Client: The target is a PilZ domain-containing protein from Solirubrobacterales, possibly just one domain of it: MSVMAQSRAPKADVALSCILRRSVGSPIPAQTLEVGPRGMQVRSQRPLSLDETVGFELPDLGIRVCGRARVLRVDRSTVYALRFEGLPDPMIRRLHALATSRR

The starting antibody Fv, numbered sequentially along each chain, is: VH: EVQLLESGPELVRLGASVKVSCKASGYTFTDGFMYWVKQSHGKSLEWIGYIAPSTGLTSYNQKFKGKATLTVDKSSSTAFMHLNSLTSEDSAVYYCARDDDDDFDGIDDLYWGQGTSVTVSS VL: DIVMTQAAPSVPVTPGESVSISCRSSKSLLDFTGESFLYWFLQRPGQSPQLLIYRASNRASGVPDRFSGSGSGTAFTLRISKVEAEDVGVYYCMQGYYIPKTFGGGTKLDVK

In silico complex, binder last:
């Protein structure tokens, strides 16, 4: 079950710059394929492991949306489904607005 | 002129279910979020969760997952909260409250229903 | 869950005096823009709650300017200048940043 398939949460097919971060090492550039209030699908420049939790940042939304996300699924080579964990409510609202109004 | 009219008082038996309604008027129902809040007699407020009528997106206080289910009917501009497996601890006043969707700045106004008293008896 | 603490369960006041009500959060409510997602509500006897202050210091529509909020991060204050008899009720703080949203225990304004 993916985060996107499990809920009524909307999503947008949008390519946004994304930075993924582990506790050590260089930031990992990535790009979104889909984004919604509960999670995102990304193409990552470095391999991610199933169940791994990473930091993320989406700087291109007019505000900085950042937090923690868990790798739920490896969709194909370099493409991963991530579920947000503990995202603050204002950030959830921004992602909901993006997904529903393309605003 | 935003108005939220909740359903009337409920006296229900232990173990039963109840569905509280919240009829909205004076604004576009699919804008913003509908909150539900519990207040036990003489106690503080507890946030139950919200639903975005536009998409059906819900967010629940973990304490109320499995107890409360939030839904909407867009055609009647009505929000609903279903409470199951009622116990005496579910006796409270339940409020709906409308939060307009102002972008990422969060709540800047709230319009409240009048409250629905739910009393659970054995 | 984020604990919101209102240390005073009631505050006595004489009409015309000023009063302050305190609220503390167990975790910072600041976002990246420097706004604190702290809200103040008044519940008058027999009524639904009413939003007074949003994001720590902004008055909601229709709220008299004798109500003001201050504070940031984890410590907040609601100030009511020149208290009127109609200000009787219970004042709640709420944090609106983390899920679940959580309320303080309330502070009753005891107008003599």
């Amino acid at each position: 079950m993916s985060v996107m398939a499990q809920s009524r949460a909307p999503k947008a097919d949008v390519a946004l710059s994304c930075i993924l971060r582990r506790s050590v090492g260089s930031p990992i550039p990535a790009q979104t394929l889909e984004v919604g209030p509960r999670g995102m699908q990304v193409r990552s420049q470095r391999p991610l492991s199933l169940d791994e939790t990473v930091g993320f940042e989406l700087p291109d939304l007019g505000i900085r949306v950042c937090g923690r996300a868990r790798v739920l699924r490896v969709d194909r080579s370099t493409v991963y489904a991530l579920r947000f964990e503990g995202l603050p409510d204002p950030m959830i609202r921004r992602l909901h607005a993006l997904a529903t109004s393309r605003r | 002129e935003v108005q939220l009219l909740e359903s009337g008082p409920e006296l229900v038996r232990l173990g039963a279910s109840v569905k509280v309604s919240c009829k909205a008027s004076g604004y576009t129902f699919t804008d913003g979020f509908m909150y539900w809040v519990k207040q036990s007699h003489g106690k503080s407020l507890e946030w139950i969760g919200y639903i975005a009528p536009s998409t059906g997106l819900t967010s629940y206080n973990q304490k109320f997952k499995g107890k409360a289910t939030l839904t909407v009917d867009k055609s009647s501009s009505t929000a609903f909260m279903h409470l199951n497996s009622l116990t005496s601890e579910d006796s409270a006043v339940y409020y709906c409250a409308r939060d307009d969707d102002d972008d990422f700045d969060g709540i800047d106004d709230l319009y409240w229903g009048q409250g629905t008293s739910v009393t659970v008896s054995s | 869950d984020i604990v919101m603490t209102q240390a005073a369960p009631s505050v006595p006041v004489t009409p015309g005096e000023s009063v302050s009500i305190s609220c503390r959060s167990s975790k910072s409510l600041l976002d990246f823009t420097g706004e604190s997602f702290l809200y103040w509500f008044l519940q008058r006897p027999g009524q639904s709650p009413q939003l007074l202050i949003y994001r720590a210091s902004n008055r909601a529509s229709g709220v008299p300017d004798r109500f003001s909020g201050s504070g940031s991060g984890t410590a907040f204050t609601l100030r009511i200048s020149k208290v009127e008899a109609e200000d009787v009720g219970v004042y709640y703080c709420m944090q609106g940043y983390y899920i679940p949203k959580t309320f303080g225990g309330g502070t009753k304004l005891d107008v003599k």

Consultant: Every structure and outcome here is a model's prediction, not an experimental result.

Client: Take asparagine in place of heavy-chain Tyr50, methionine in place of heavy-chain Leu57 and tryptophan in place of light-chain Phe37. Does the binder become less sticky?

Consultant: Yes, far less by prediction. In the template, the best design so far, CDR-H2's Tyr50 hydrogen-bonds to target Asp89, its neighbour Leu57 touches target Ala9, Pro10's neighbouring loop residues Pro37 and Arg38, and His96, and CDR-L1's Phe37 rests on target Pro90. The variant has no reliable pose, so blame cannot be assigned.

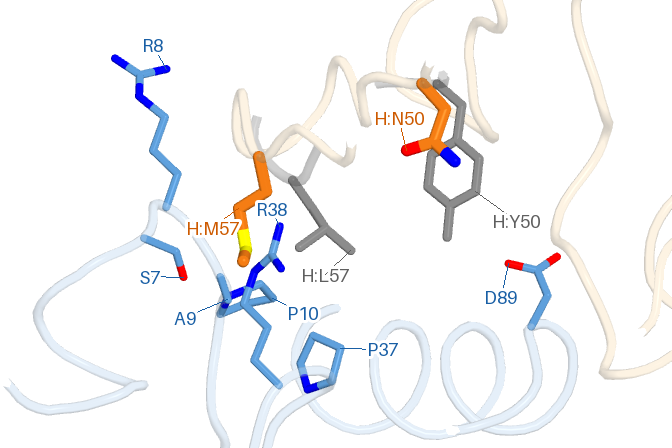
Heavy-chain Met57 and Asn50 are overlaid on the earlier pose near target Pro37, Arg38 and Asp89, with old side chains gray, new ones orange and target residues blue. Throughout, dashed lines are the polar contacts of just the one model drawn; a bond that most other predictions lack is treated as absent in the text.

Client: What is the net effect of valine in place of heavy-chain Leu57 alone?

Consultant: A large predicted loss in binding, with no dependable pose. Valine is shorter and branches close to the backbone, so it probably cannot reach across the target's loops and helical His96 as leucine does.

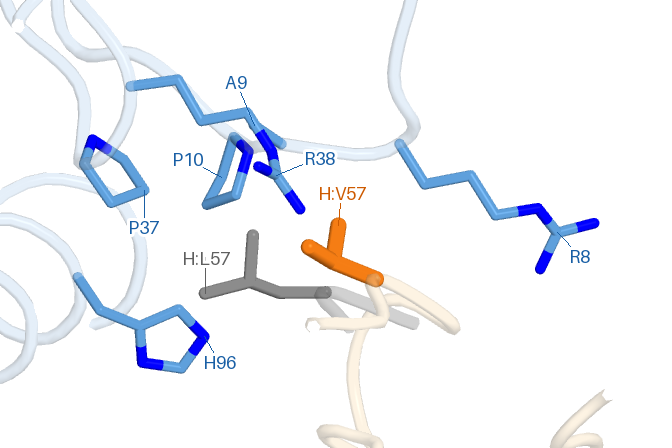
Heavy-chain Val57 is overlaid on the earlier pose near target Ala9, Pro37, Arg38 and His96.

Client: In the light chain, do isoleucine in place of Phe32, threonine in place of Phe37 and methionine in place of Tyr97 improve or worsen binding?

Consultant: They worsen predicted binding greatly, and the placement becomes uncertain. Aromatic rings disappear from against target Ile63 and Arg64, Pro90, and Pro88 and Pro90, respectively. Rings stack well on proline, which may be what this variant misses.

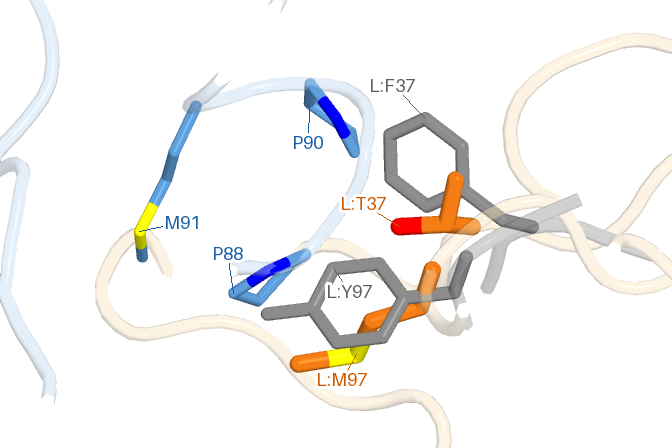
Light-chain Met97 and Thr37 are shown with target Pro88, Pro90 and Met91.

Client: Does binding improve with glutamate in place of heavy-chain Asp99, arginine in place of heavy-chain Phe104 and serine in place of light-chain Tyr97?

Consultant: No, it is predicted to be much worse. In the template's CDR-H3, Asp99 forms a salt bridge with target Arg93, and Phe104 lies against target Ile63 and Arg94. Arginine there might be repelled, while serine offers the target's prolines little surface. Without a credible pose, both explanations are tentative.

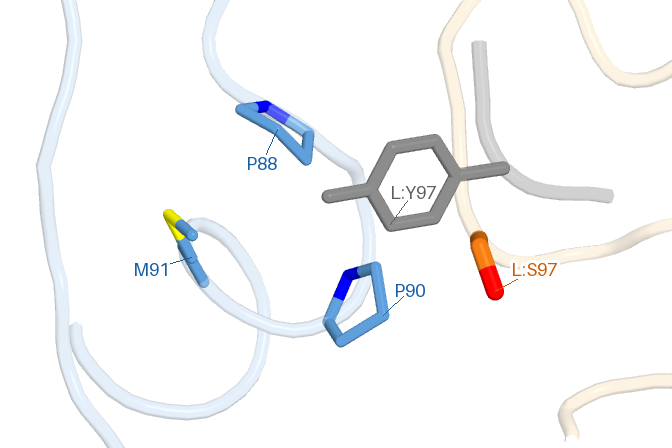
Light-chain Ser97 is shown with target Pro88, Pro90 and Met91.

Client: With glutamine in place of light-chain Phe32, is the binder less sticky?

Consultant: No, it is predicted to be stickier. This CDR-L1 residue still touches the target loop at Ile63 and Arg64, and now hydrogen-bonds to the Arg64 backbone. Phenylalanine's ring cannot do that, so the bond plausibly explains the gain. Gln32 joins the template.

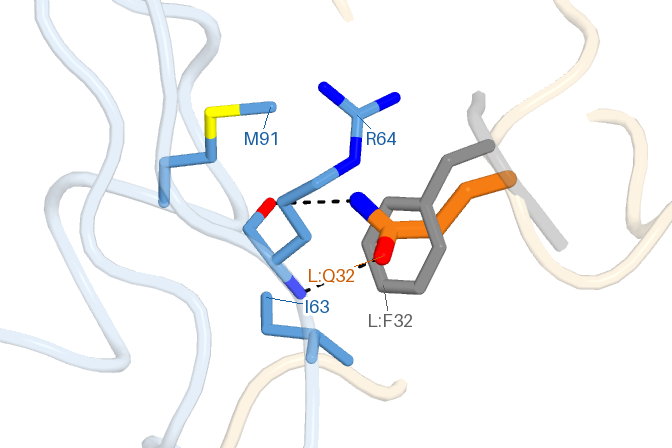
Light-chain Gln32 is shown with target Ile63, Arg64 and Met91.

Client: What is the net effect of asparagine in place of heavy-chain Thr55, tyrosine in place of heavy-chain Phe104 and aspartate in place of light-chain Phe37?

Consultant: A large computed loss, with no trustworthy pose. CDR-H2's Thr55 had touched target Pro10 and hydrogen-bonded to target His96. Asparagine may not reproduce that fit, and aspartate seems a poor partner for the target's nonpolar Pro90. Tyrosine's part is unclear.

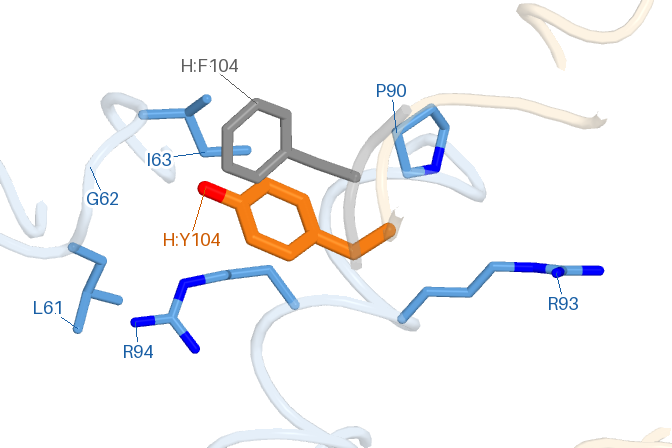
Heavy-chain Tyr104 is overlaid on the earlier pose near target Ile63, Pro90, Arg93 and Arg94.

Client: Do phenylalanine in place of heavy-chain Leu57, tryptophan in place of heavy-chain Phe104 and tyrosine in place of light-chain Lys101 improve or worsen binding?

Consultant: They improve it in the prediction. Phe57 keeps the template's contacts with target Pro37, Arg38 and His96 and adds Ala9, Pro10 and Ile92. Trp104 extends beyond target Ile63 and Arg94 to Pro90, Arg93 and Ala97. In CDR-L3, Lys101 had paired with target Asp89 but sat near the like-charged Arg93, whereas neutral Tyr101 hydrogen-bonds to both. Heavy-chain Thr55 also reaches target Thr100. Broader packing and less repulsion probably help, though no swap can be credited alone. All three enter the template.

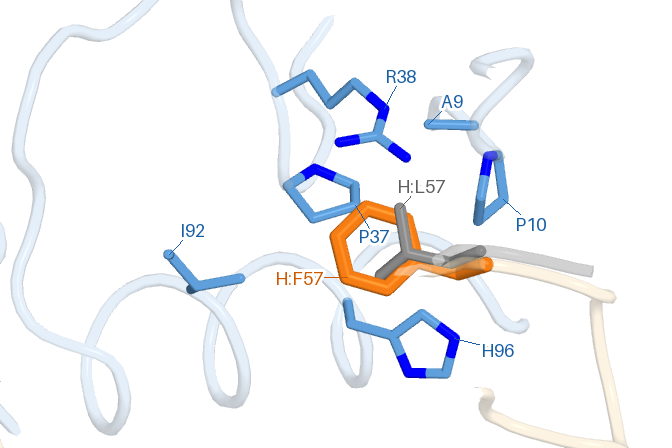
Heavy-chain Phe57 is shown with target Ala9, Pro10, Pro37, Arg38, Ile92 and His96.

Client: Does binding improve with methionine in place of heavy-chain Phe33, serine in place of heavy-chain Thr58 and tyrosine in place of light-chain Phe37?

Consultant: No, the prediction is far worse. Met33 in CDR-H1 still meets target Arg93, and Tyr37 still meets target Pro90. Ser58 in CDR-H2 keeps the backbone hydrogen bond to target Arg38 but loses threonine's side-chain bond. Heavy-chain Thr55 and Trp104 and light-chain Gln32 also shed contacts, suggesting that conservative swaps can together loosen the wider fit.

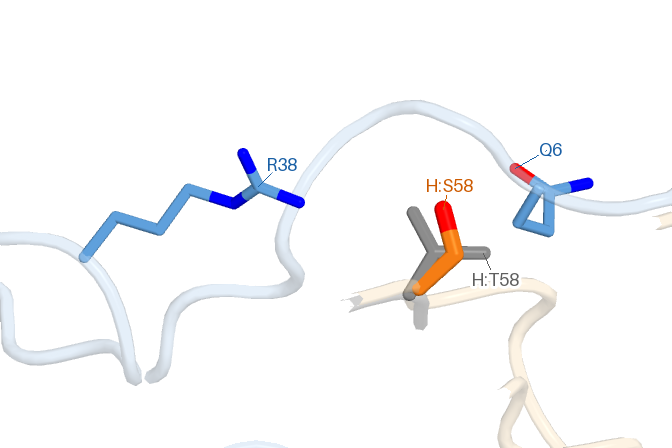
Heavy-chain Ser58 is shown with target Gln6 and Arg38.

Client: Is the binder less sticky with arginine in place of both heavy-chain Tyr50 and Ser54, and glutamate in place of light-chain Phe37?

Consultant: Yes, much less in the model, which cannot place it confidently. CDR-H2's Ser54 only grazed target His96, but Tyr50 bonded to target Asp89 and Phe37 covered target Pro90. Extra positive charge near the target's Arg93, or an acid against its proline, could be responsible.

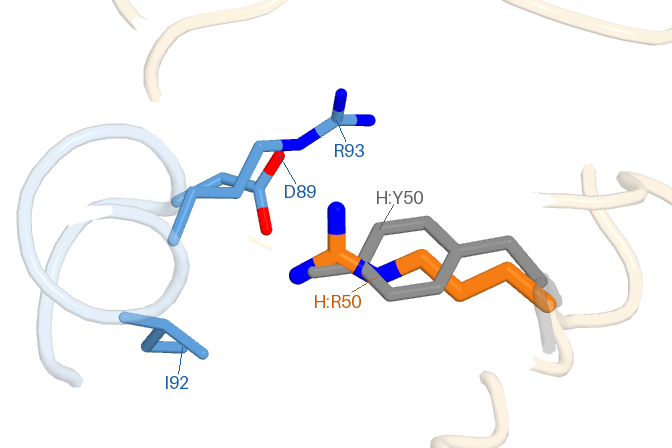
Heavy-chain Arg50 is overlaid on the earlier pose near target Asp89, Ile92 and Arg93.

Client: What is the net effect of arginine in place of light-chain Tyr101?

Consultant: A large predicted loss. Tyrosine's bonds to target Asp89 and Arg93 vanish, and arginine finds no lasting partner. The pose shifts, and heavy-chain Thr55 and Trp104 lose contacts. Repulsion from Arg93 may contribute, but lysine did pair with Asp89 from here, so arginine's shape probably matters too.

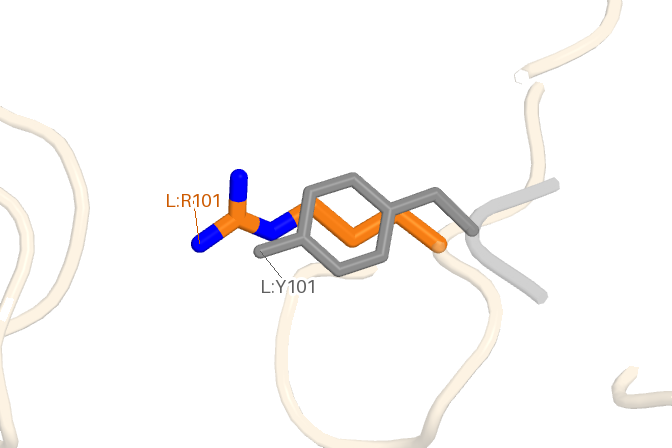
Light-chain Arg101 is shown with the old binder overlaid on the new pose, and no target residue is near enough to draw.

Client: Does arginine in place of light-chain Tyr97 improve or worsen binding?

Consultant: It worsens computed binding sharply, leaving no convincing pose. This CDR-L3 tyrosine lies against target Pro88 and Pro90 while its backbone hydrogen-bonds to that of target Asp89. A flexible, charged side chain probably suits this nonpolar patch at the start of the helix poorly.

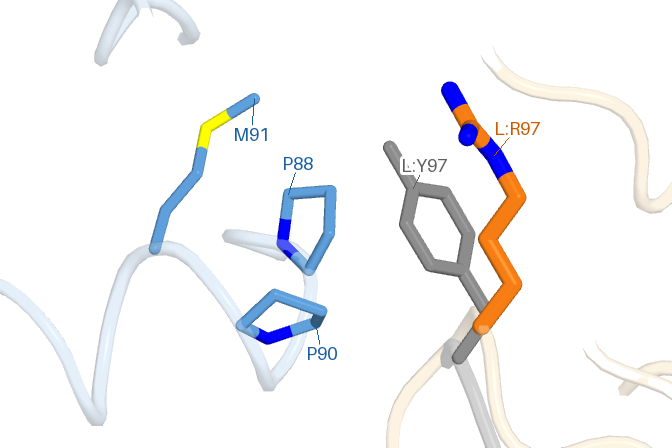
Light-chain Arg97 is overlaid on the earlier pose near target Pro88, Pro90 and Met91.

Client: Does binding improve with isoleucine in place of heavy-chain Asp103, tyrosine in place of light-chain Gln32 and methionine in place of light-chain Tyr101?

Consultant: No, it is predicted to fall a long way. CDR-H3's Asp103 hardly met target Arg93, and isoleucine gains contact with target Ala97. Tyr32 retains glutamine's contacts, including the hydrogen bond. Met101, however, no longer engages the target, and heavy-chain Trp104 slips off target Ile63 and Pro90. Losing Tyr101's bonds is a likely cause, though it is not isolated.

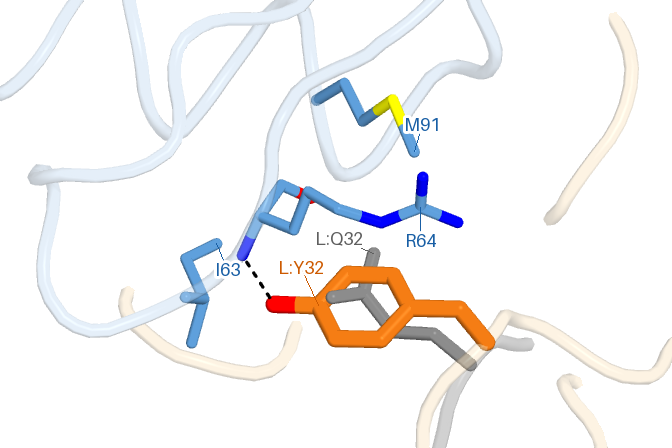
Light-chain Tyr32 is shown with target Ile63, Arg64 and Met91.

Client: Is the binder less sticky with aspartate in place of heavy-chain Tyr35, tryptophan in place of heavy-chain Asp99 and methionine in place of light-chain Tyr97?

Consultant: Yes, far less by prediction. Asp35 in CDR-H1 replaces a hydrogen bond to target Arg93 with a salt bridge, while Trp99 trades its bridge for simple contact. Met97 loses target Pro90. The pose shifts, making some new contacts but weakening CDR-H2's hold on target Pro10, Arg38 and Ile92. Relocating the salt bridge apparently cannot make up for all that.

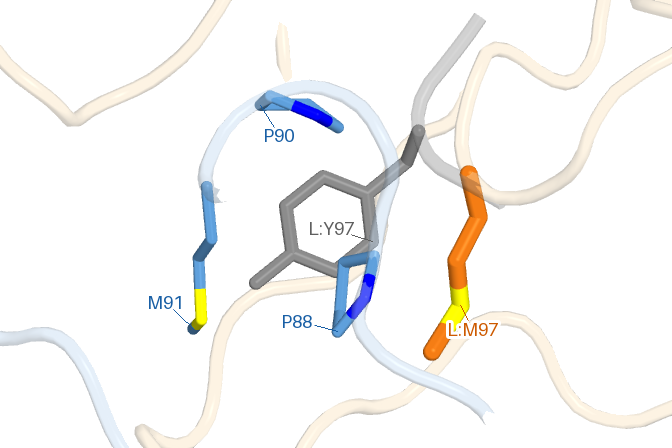
Light-chain Met97 is shown with target Pro88, Pro90 and Met91.

Client: What is the net effect of leucine in place of light-chain Tyr97?

Consultant: A predicted loss, though milder than with arginine. Leucine keeps both target prolines and the backbone bond to target Asp89, so the contacts alone do not explain it. Perhaps a flat ring fits the prolines more closely.

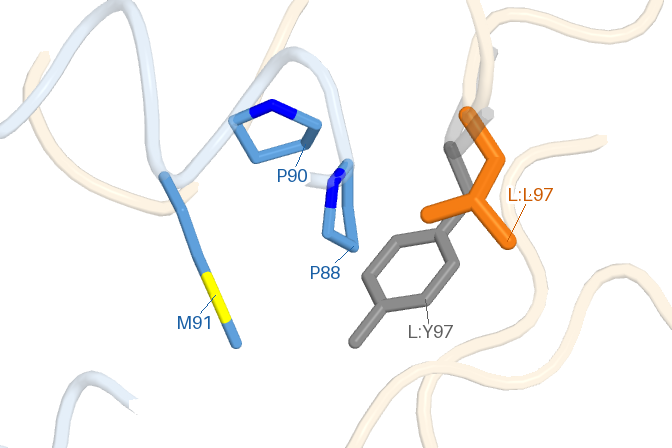
Light-chain Leu97 is shown with target Pro88, Pro90 and Met91.

Client: Do asparagine in place of heavy-chain Ser54, tyrosine in place of heavy-chain Trp104 and asparagine in place of light-chain Tyr97 improve or worsen binding?

Consultant: They worsen modelled binding greatly, and the binder docks differently. Asn54 brushes target Arg76, Tyr104 moves to a patch around target Glu34, Met40 and Arg83, and Asn97 hydrogen-bonds to target Arg70 and Arg83. These new bonds evidently do not compensate for leaving the helix.

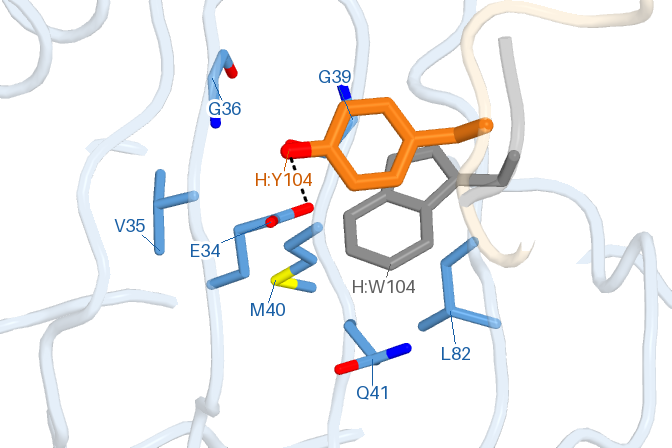
Heavy-chain Tyr104 is shown near target Glu34, Gly36, Gly39 and Met40, with the old binder overlaid on the new pose.

Client: Which design is best overall?

Consultant: The template with heavy-chain Phe57 and Trp104 and light-chain Gln32 and Tyr101. It is predicted to bind far better than the start, with a confidently modelled interface: VH: EVQLLESGPELVRLGASVKVSCKASGYTFTDGFMYWVKQSHGKSLEWIGYIAPSTGFTSYNQKFKGKATLTVDKSSSTAFMHLNSLTSEDSAVYYCARDDDDDWDGIDDLYWGQGTSVTVSS VL: DIVMTQAAPSVPVTPGESVSISCRSSKSLLDQTGESFLYWFLQRPGQSPQLLIYRASNRASGVPDRFSGSGSGTAFTLRISKVEAEDVGVYYCMQGYYIPYTFGGGTKLDVK

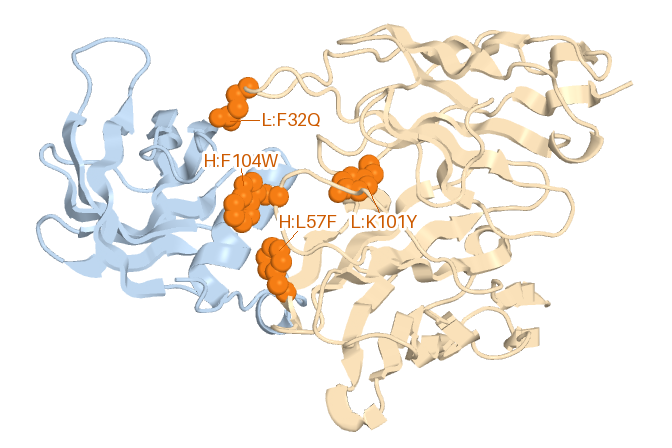
The final complex shows the target pale blue, the binder pale orange and side chains changed from the start as orange spheres.

Client: What does this target want from a binder?

Consultant: The predictions favor a grip on its helix from Asp89 to Thr100 and the flanking loops. Target Asp89 and Arg93 form the polar core, met by heavy-chain Asp99 and by tyrosines at heavy-chain 35 and 50 and light-chain 101. Aromatic rings suit heavy-chain 33, 57 and 104, and light-chain 37 and 97 over the target's prolines. At the edges, heavy-chain Thr55 and Thr58 and light-chain Gln32 supply hydrogen bonds to target His96, Arg38 and the Arg64 backbone.

Avoid valine at heavy-chain 57, arginine at light-chain 97 or 101, and, less severely, leucine at light-chain 97. Each lowers predicted binding on its own, whereas the other unfavorable swaps appear only in combination.